The target is a protein from Actinomycetota that contains a tyrosine-specific protein phosphatase domain.

Its sequence: MNQPFNTNGGIHEIPLPSGTGRLWLCGKHYIGPNVEEVLANCDNAIAVCLVQEHELIDRYPSYIEWHETHAGTRGVWNPIDDLSYPEFDEIFEFVTTLTDHLNNGQSLVVHCAAGIGRAGTTATALLMMLGMNATDALTHVREHRPMAGPEAGTQRQFIENLAVHLDGHN

The starting design, an 82-residue minibinder: NKISKEEYDKKFDEFVARVEELLEKNKDKFSEEERKLIVENAKKFFKFLFKQADDEIAALEYVSDIIKDDDDVLLEVARPGL

Co-folded model of the target and the binder:
């Protein structure tokens, strides 16, 4: 499933190494109107929501209710402040959980507001957890969803810290 | 599915003005250097969207929607990785 940005911010698959579930990135305007349709078109994926409630409440209250009733099954809601990326250990634990889903053959749709920063950083981290180096992971995400991923600041610092962490355990 | 240069230029100016309005509303959150970078990134996003668009009318509609009432998307497309 791939649709360009001009379709409610679009949706793009990020190809993963073999032997895993599949990964899609989108923004809230793509998934918020009809989460069930999006997940059905994305290999019955889990919806991974990275936005805070205030980013959804005015336009997508039904999507908030969907997450409340599907927590722990088809929905994962891990809100991240767009301006303040969480501490390494917290995000690393979260990314590890998502990696386990992928390694068990479970597909994911990961989204934030625009599907660029928070979602792109998460996708970069998942590729690294699956064996790609940071430079290749950053490039791979942008090749498949233009402009997606970290550039500078705390999102980029997390990716750099993750790279050091993974090298230390190699 | 092209738009005219006049439509493009008008929407570009509206988009940049909306981002600048949002930055003024949040001026305590960004340094002067960060505000300049955010404006430049916003311009790059707009140009990229239309450069990549097979359907410029649909691109215009998407931009018009986020200009109207979406601070969250505006901040995200204008400051990736800040």
């Amino acid at each position: 499933m791939n649709q360009p940005f001009n379709t409610n911010g679009g949706i793009h698959e990020i190809p993963l190494p073999s032997g895993t579930g599949r990964l899609w990135l989108c923004g809230k305007h793509y998934i918020g109107p009809n989460v069930e349709e999006v997940l059905a078109n994305c290999d019955n994926a889990i919806a991974v929501c990275l936005v805070q409630e205030h980013e959804l409440i005015d336009r997508y209250p039904s999507y908030i209710e969907w997450h409340e009733t599907h927590a722990g099954t088809r929905g994962v809601w891990n809100p991240i402040d767009d301006l303040s990326y969480p501490e390494f250990d917290e995000i690393f634990e979260f990314v590890t959980t998502l990696t386990d889903h992928l390694n068990n053959g479970q597909s994911l749709v990961v989204h934030c507001a625009a599907g660029i920063g928070r979602a792109g950083t998460t996708a970069t981290a998942l590729l690294m957890m699956l064996g790609m180096n940071a430079t290749d992971a950053l490039t791979h995400v942008r090749e498949h969803r233009p402009m997606a991923g970290p550039e500078a600041g705390t999102q980029r610092q997390f990716i750099e810290n993750l790279a050091v962490h993974l090298d230390g355990h190699n | 599915n092209k738009i005219s240069k006049e439509e493009y230029d008008k929407k570009f100016d509206e988009f940049v003005a909306r981002v600048e309005e949002l930055l003024e509303k949040n001026k305590d959150k960004f340094s002067e250097e960060e505000r300049k970078l955010i404006v430049e990134n916003a311009k790059k996003f707009f140009k990229f969207l239309f450069k990549q668009a097979d359907d410029e009318i649909a691109a215009l509609e998407y931009v018009s929607d986020i200009i109207k009432d979406d601070d969250d998307v505006l901040l995200e497309v204008a400051r990736p990785g800040l």

The site centres on the target's C112 to R118, a motif of the kind that cradles phosphate. Around it lie the target's basic K28 and R59, acidic E55, D82 and E151, and nonpolar F5, L83, P146 and M147. At the start, binder E76 reaches into the cradle, hydrogen bonding to its backbone and forming a salt bridge with target R118.

All structures and binding outcomes here are computed, not measured in a laboratory. Each trial alters the best design so far, the incumbent, and is judged against it.

Binder L49, in helix 2, rests against target F5. Could L49F strengthen binding?

Result: No, it is predicted to reduce binding, so the starting design stays. F49 touches target F5 and N6, but binder L82 loses its backbone hydrogen bond to target A152. The larger ring may fit awkwardly among its present neighbours.

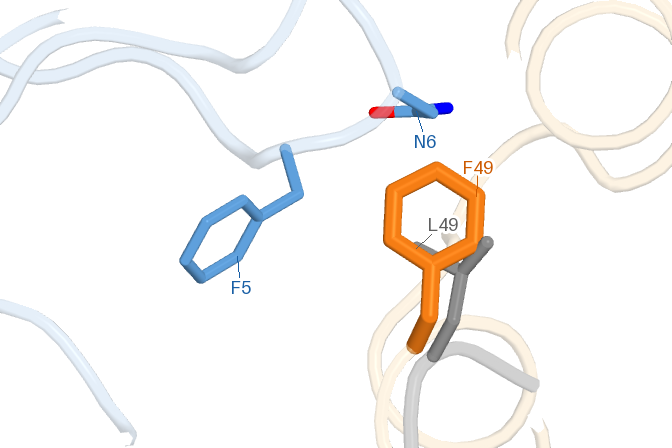
L49F beside target F5 and N6, with the old side chain gray, the new one orange and target residues blue. These views use one predicted model apiece and draw its polar contacts as dashes; only those that persist from model to model count as bonds in the text.

Binder F48, also in helix 2, lies against target F5, P146 and M147. Can we order F48E without worrying about losing binding?

Result: Yes, binding is expected to improve, and F48E joins the incumbent. E48 leaves F5 but keeps the other two contacts. Binder D69 gains a salt bridge to target R59, and binder F45 and E76 meet target I116 and C112 respectively, although the bond to target A152 is lost. A slimmer side chain may let the binder settle differently.

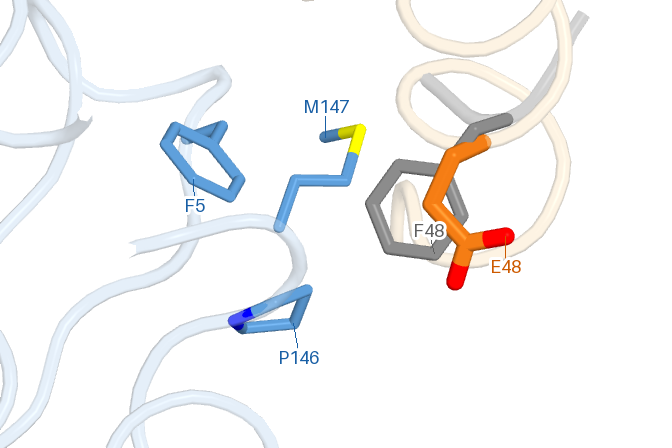
F48E with target F5, P146 and M147.

Binder D69 makes that salt bridge to target R59 from a loop. What verdict would you give D69N?

Result: Unfavourable; predicted binding falls sharply, and D69 stays. N69 only grazes R59. Asparagine has nearly the shape of aspartate, so the missing charge is the likely cause.

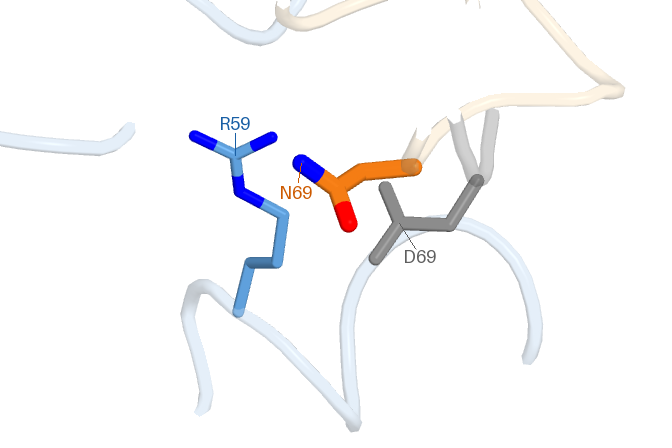
D69N with target R59.

Binder L49 still contacts target F5, but now has E48 next door. Would you keep L49F this time or drop it?

Result: Keep it; modelled binding improves, and the incumbent becomes F48E/L49F. F49 sits against F5, and binder D54 gains contact with target P4. Perhaps this patch suits one aromatic ring better than two adjacent ones. A change rejected in one background can help in another.

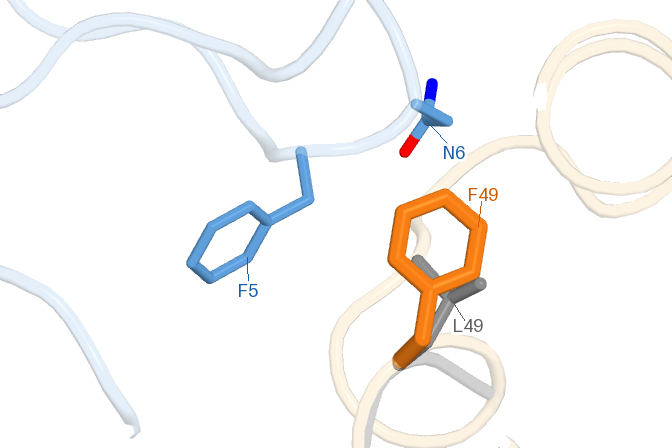
L49F with target F5 and N6.

Binder S64, in helix 3, has no lasting contact with the target. Could S64D boost binding?

Result: No, computed binding drops steeply, and the change is discarded. D64 finds no partner either, and binder D54 loses its backbone hydrogen bond to target N6. These contacts hardly explain so large a loss.

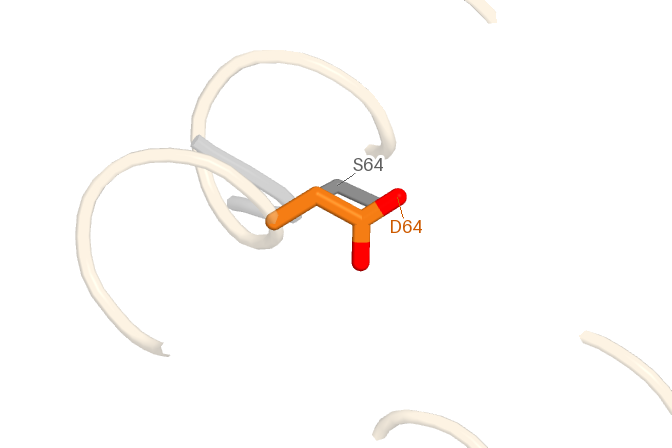
S64D, with no target residue close enough to draw.

Binder D69 remains paired with target R59. With F49 in place, can we safely order D69N?

Result: No, binding is expected to drop heavily, so the incumbent stands. The binder can no longer be placed on the target with confidence, which again suggests that the charge matters.

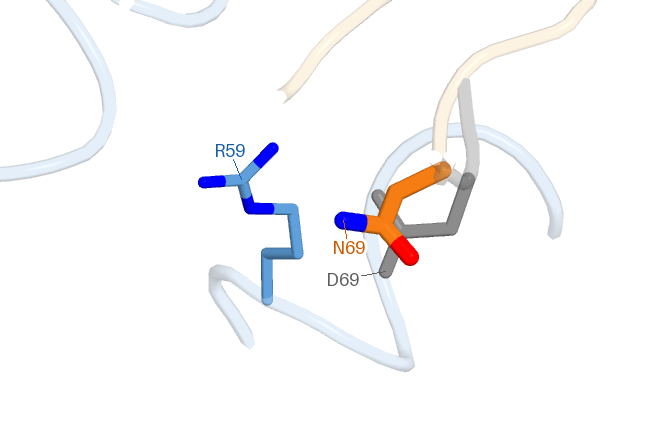
D69N near target R59.

Binder I57, in helix 3, makes no consistent target contact. What is your verdict on I57E?

Result: Unfavourable; predicted binding goes down, and I57 stays. E57 also lacks a steady partner, leaving the loss unexplained by contacts.

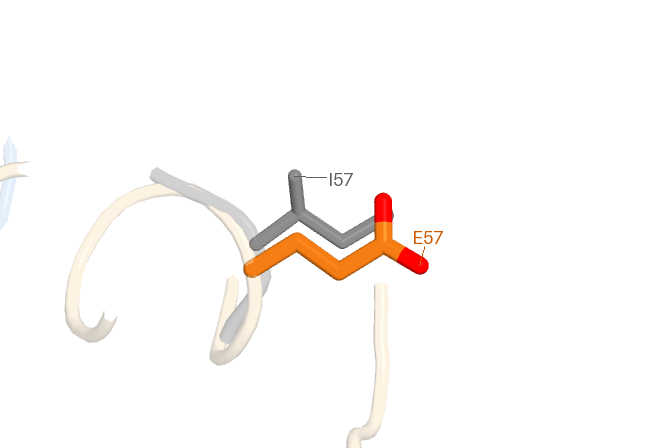
I57E, with no target residue within drawing range.

In the incumbent, binder D65 of helix 3 also forms a salt bridge with target R59. Would you keep D65L or drop it?

Result: Drop it; modelled binding suffers greatly. L65 leans on target H29 instead, while binder D54 loses target P4 and its backbone bond to N6, and binder V73 loses target A114. A greasy contact apparently cannot replace the charge pair.

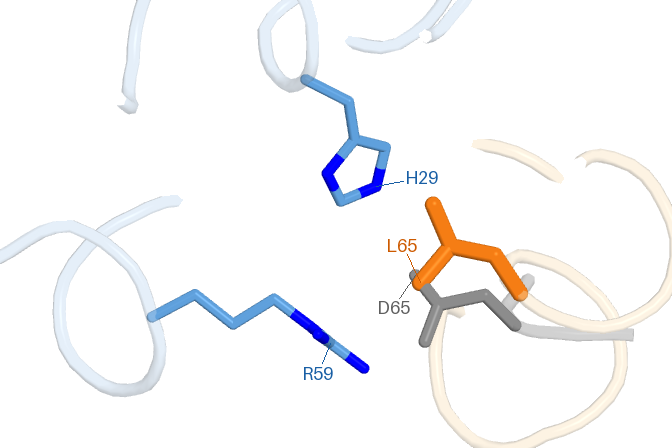
D65L with target H29 and R59.

Binder D13, in helix 1, has no regular target contact, whereas D69 pairs with target R59. Could D13N/D69N improve binding?

Result: No, binding is predicted to be much weaker, and neither change is kept. N13 stays unengaged, and N69 scarcely reaches R59. D69N alone is damaging enough to account for this, so we learn little about D13N.

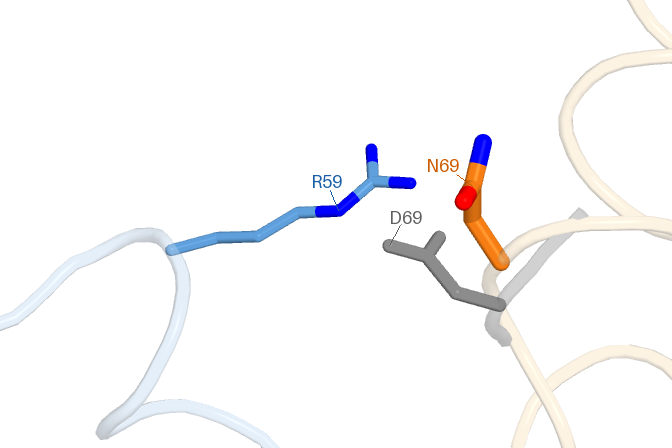
The D69N change beside target R59.

Binder P80, in the tail loop, rests on target I116, and binder D69 has its bridge to target R59. Can we order D69N/P80A without risking binding?

Result: No, computed binding drops, and the incumbent holds. N69 hardly meets R59, and A80 only brushes target I116, M147 and E151. Among other shifts, binder R79 gains contact with target E151, and binder D72 replaces E76 in packing against target A113. The loss is milder than with D69N alone, hinting that P80A partly compensates.

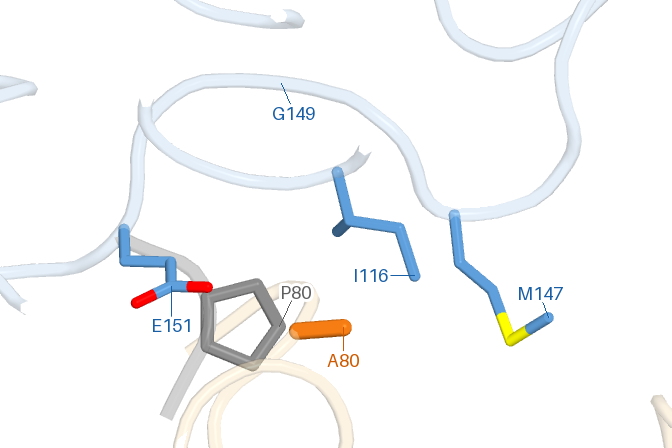
P80A with target I116, M147, G149 and E151.

Binder D72, in helix 4, bridges to target K28 while lying against the like-charged target E55; binder P80 touches target I116. How would you judge D72P/P80G?

Result: Unfavourable; predicted binding plunges, and both changes are discarded. No reliable bound arrangement emerges. Proline removes a charge and may distort the helix, while glycine may loosen the tail, but their effects cannot be separated here.

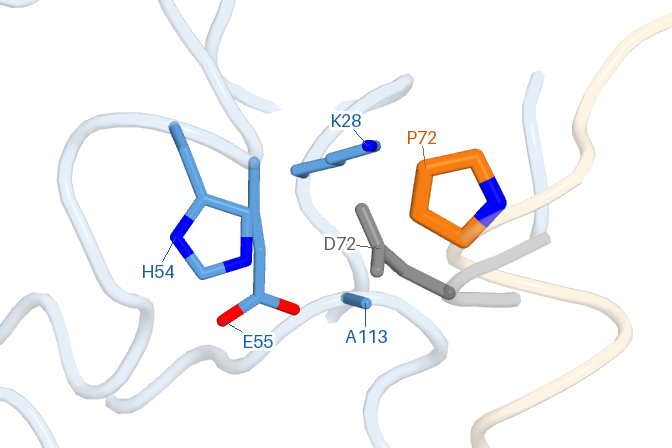
D72P with target K28, H54, E55 and A113.

Binder G81, in the tail, skims target P150, E151, A152, G153 and Q155. Would you keep G81I or drop it?

Result: Drop it; modelled binding suffers. I81 makes only glancing contact with target E151 and A152. A branched side chain may restrict the tail without adding useful packing.

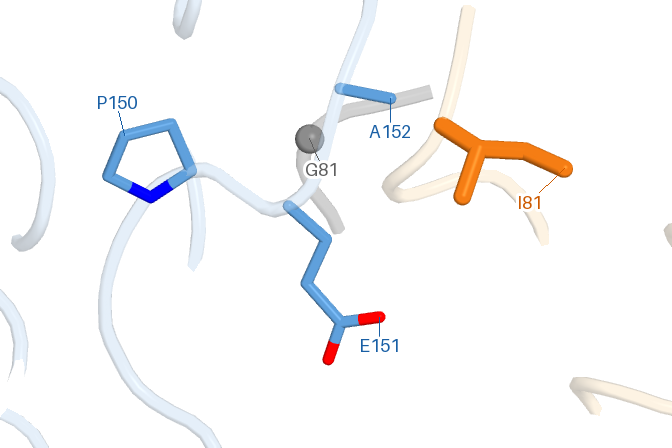
G81I with target P150, E151 and A152.

Binder Y62, in helix 3, lies across target N8 and G9. Could Y62N tighten binding?

Result: No, a large loss is predicted, and Y62 stays. The binder's placement becomes uncertain. Glycine leaves backbone exposed for a broad ring to cover, and asparagine is probably too small for that job.

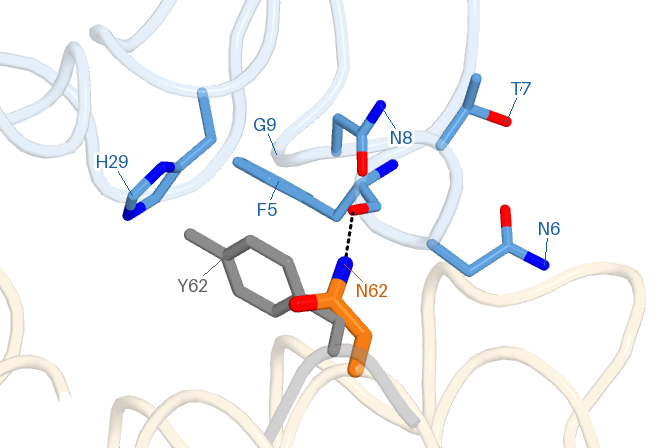
Y62N with target F5, N6, T7, N8, G9 and H29.

Binder I66, in helix 3, has no persistent target contact. Can we order I66Q without concern?

Result: No, binding is expected to fall sharply, so I66 remains. No convincing complex forms in the prediction. Target contacts offer no explanation, though isoleucine may support the binder's own fold.

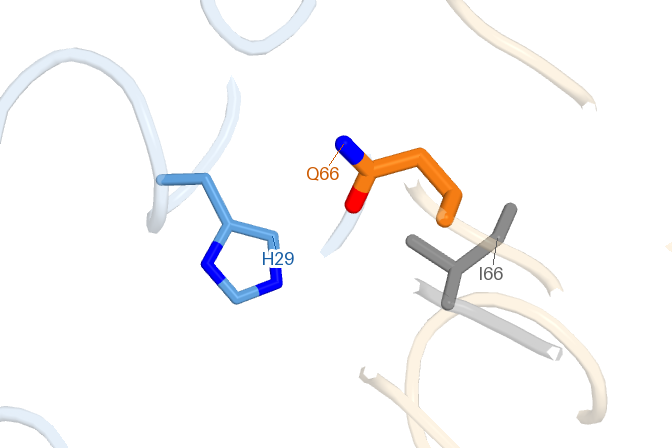
I66Q near target H29.

Return to binder D72, paired with target K28 and close to target E55. What verdict does D72W deserve?

Result: Unfavourable; computed binding goes far down, and D72 stays. The variant has no dependable position on the target. Although tryptophan removes the like charge near E55, the lost salt bridge, the added bulk or both probably cost more.

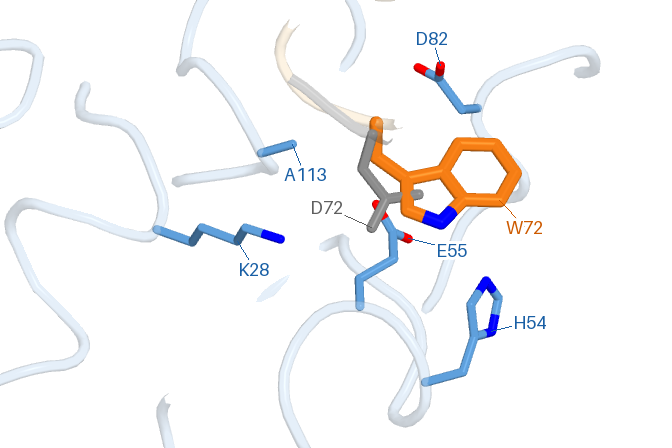
D72W with target K28, H54, E55, D82 and A113.

Binder E34, in helix 2, has no stable target contact, and binder P80 still sits on target I116. Would you keep E34D/P80A or drop it?

Result: Keep it; predicted binding improves, and both changes enter the incumbent. D34 remains unengaged, and A80 lightly touches target I116 and M147. Binder R79 gains packing and a salt bridge with target E151, and binder L82 regains its backbone bond to target A152. In exchange, binder F45 and E76 lose packing on target I116 and A113 respectively, and binder D54 loses its backbone bond to target N6. Removing proline may free the tail to settle, consistent with D69N/P80A, but this trial cannot assign credit to either change.

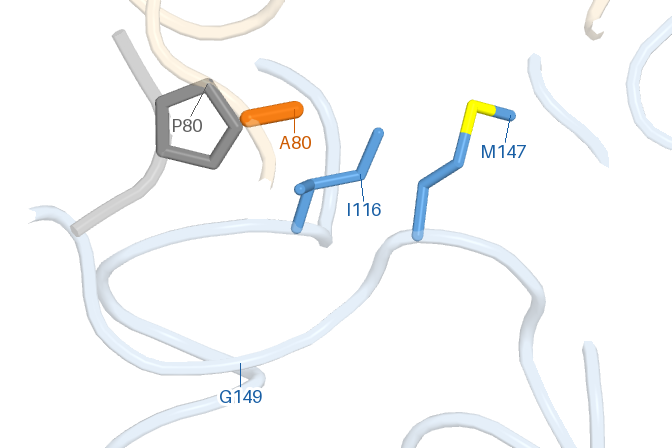
P80A with target I116, M147 and G149.

The best design overall is E34D/F48E/L49F/P80A, predicted to bind far better than the start, with a confidently modelled interface.

Its sequence: NKISKEEYDKKFDEFVARVEELLEKNKDKFSEEDRKLIVENAKKFFKEFFKQADDEIAALEYVSDIIKDDDDVLLEVARAGL

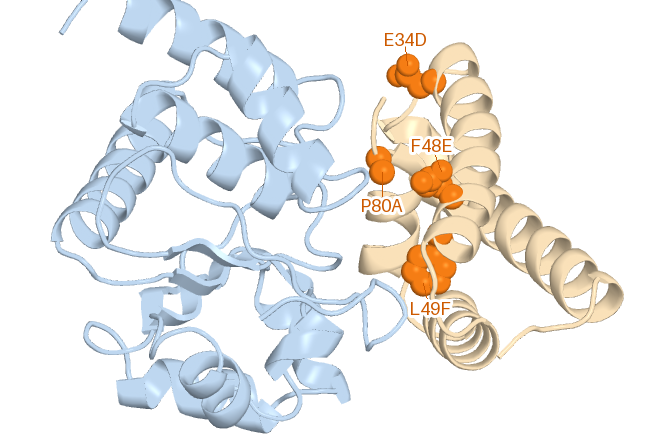
The final complex, with the target pale blue, the binder pale orange and side chains that differ from the start as orange spheres.

What does this target want from a binder? The predictions favour acids facing its basic residues: binder D65 and D69 near target R59, and binder D70 and D72 at target K28. Every variant carrying D69N fares worse, even though only D65 bridges to R59 in the final model. Binder E76 fills the phosphate cradle, and binder R79 pairs with target D82 and E151, though the case for E76, R79 and D70 rests on modelled contacts alone.

The predictions also favour aromatic rings at binder position 62, over target N8 and G9, and at binder position 49, against target F5, once position 48 is glutamate. The binder's tail does best with G81 and with A80, the latter adopted alongside D34. They argue against neutralising the interface acids, shrinking binder Y62, or assuming that binder I57, S64 and I66 can be made more polar just because they lack steady contact with the target.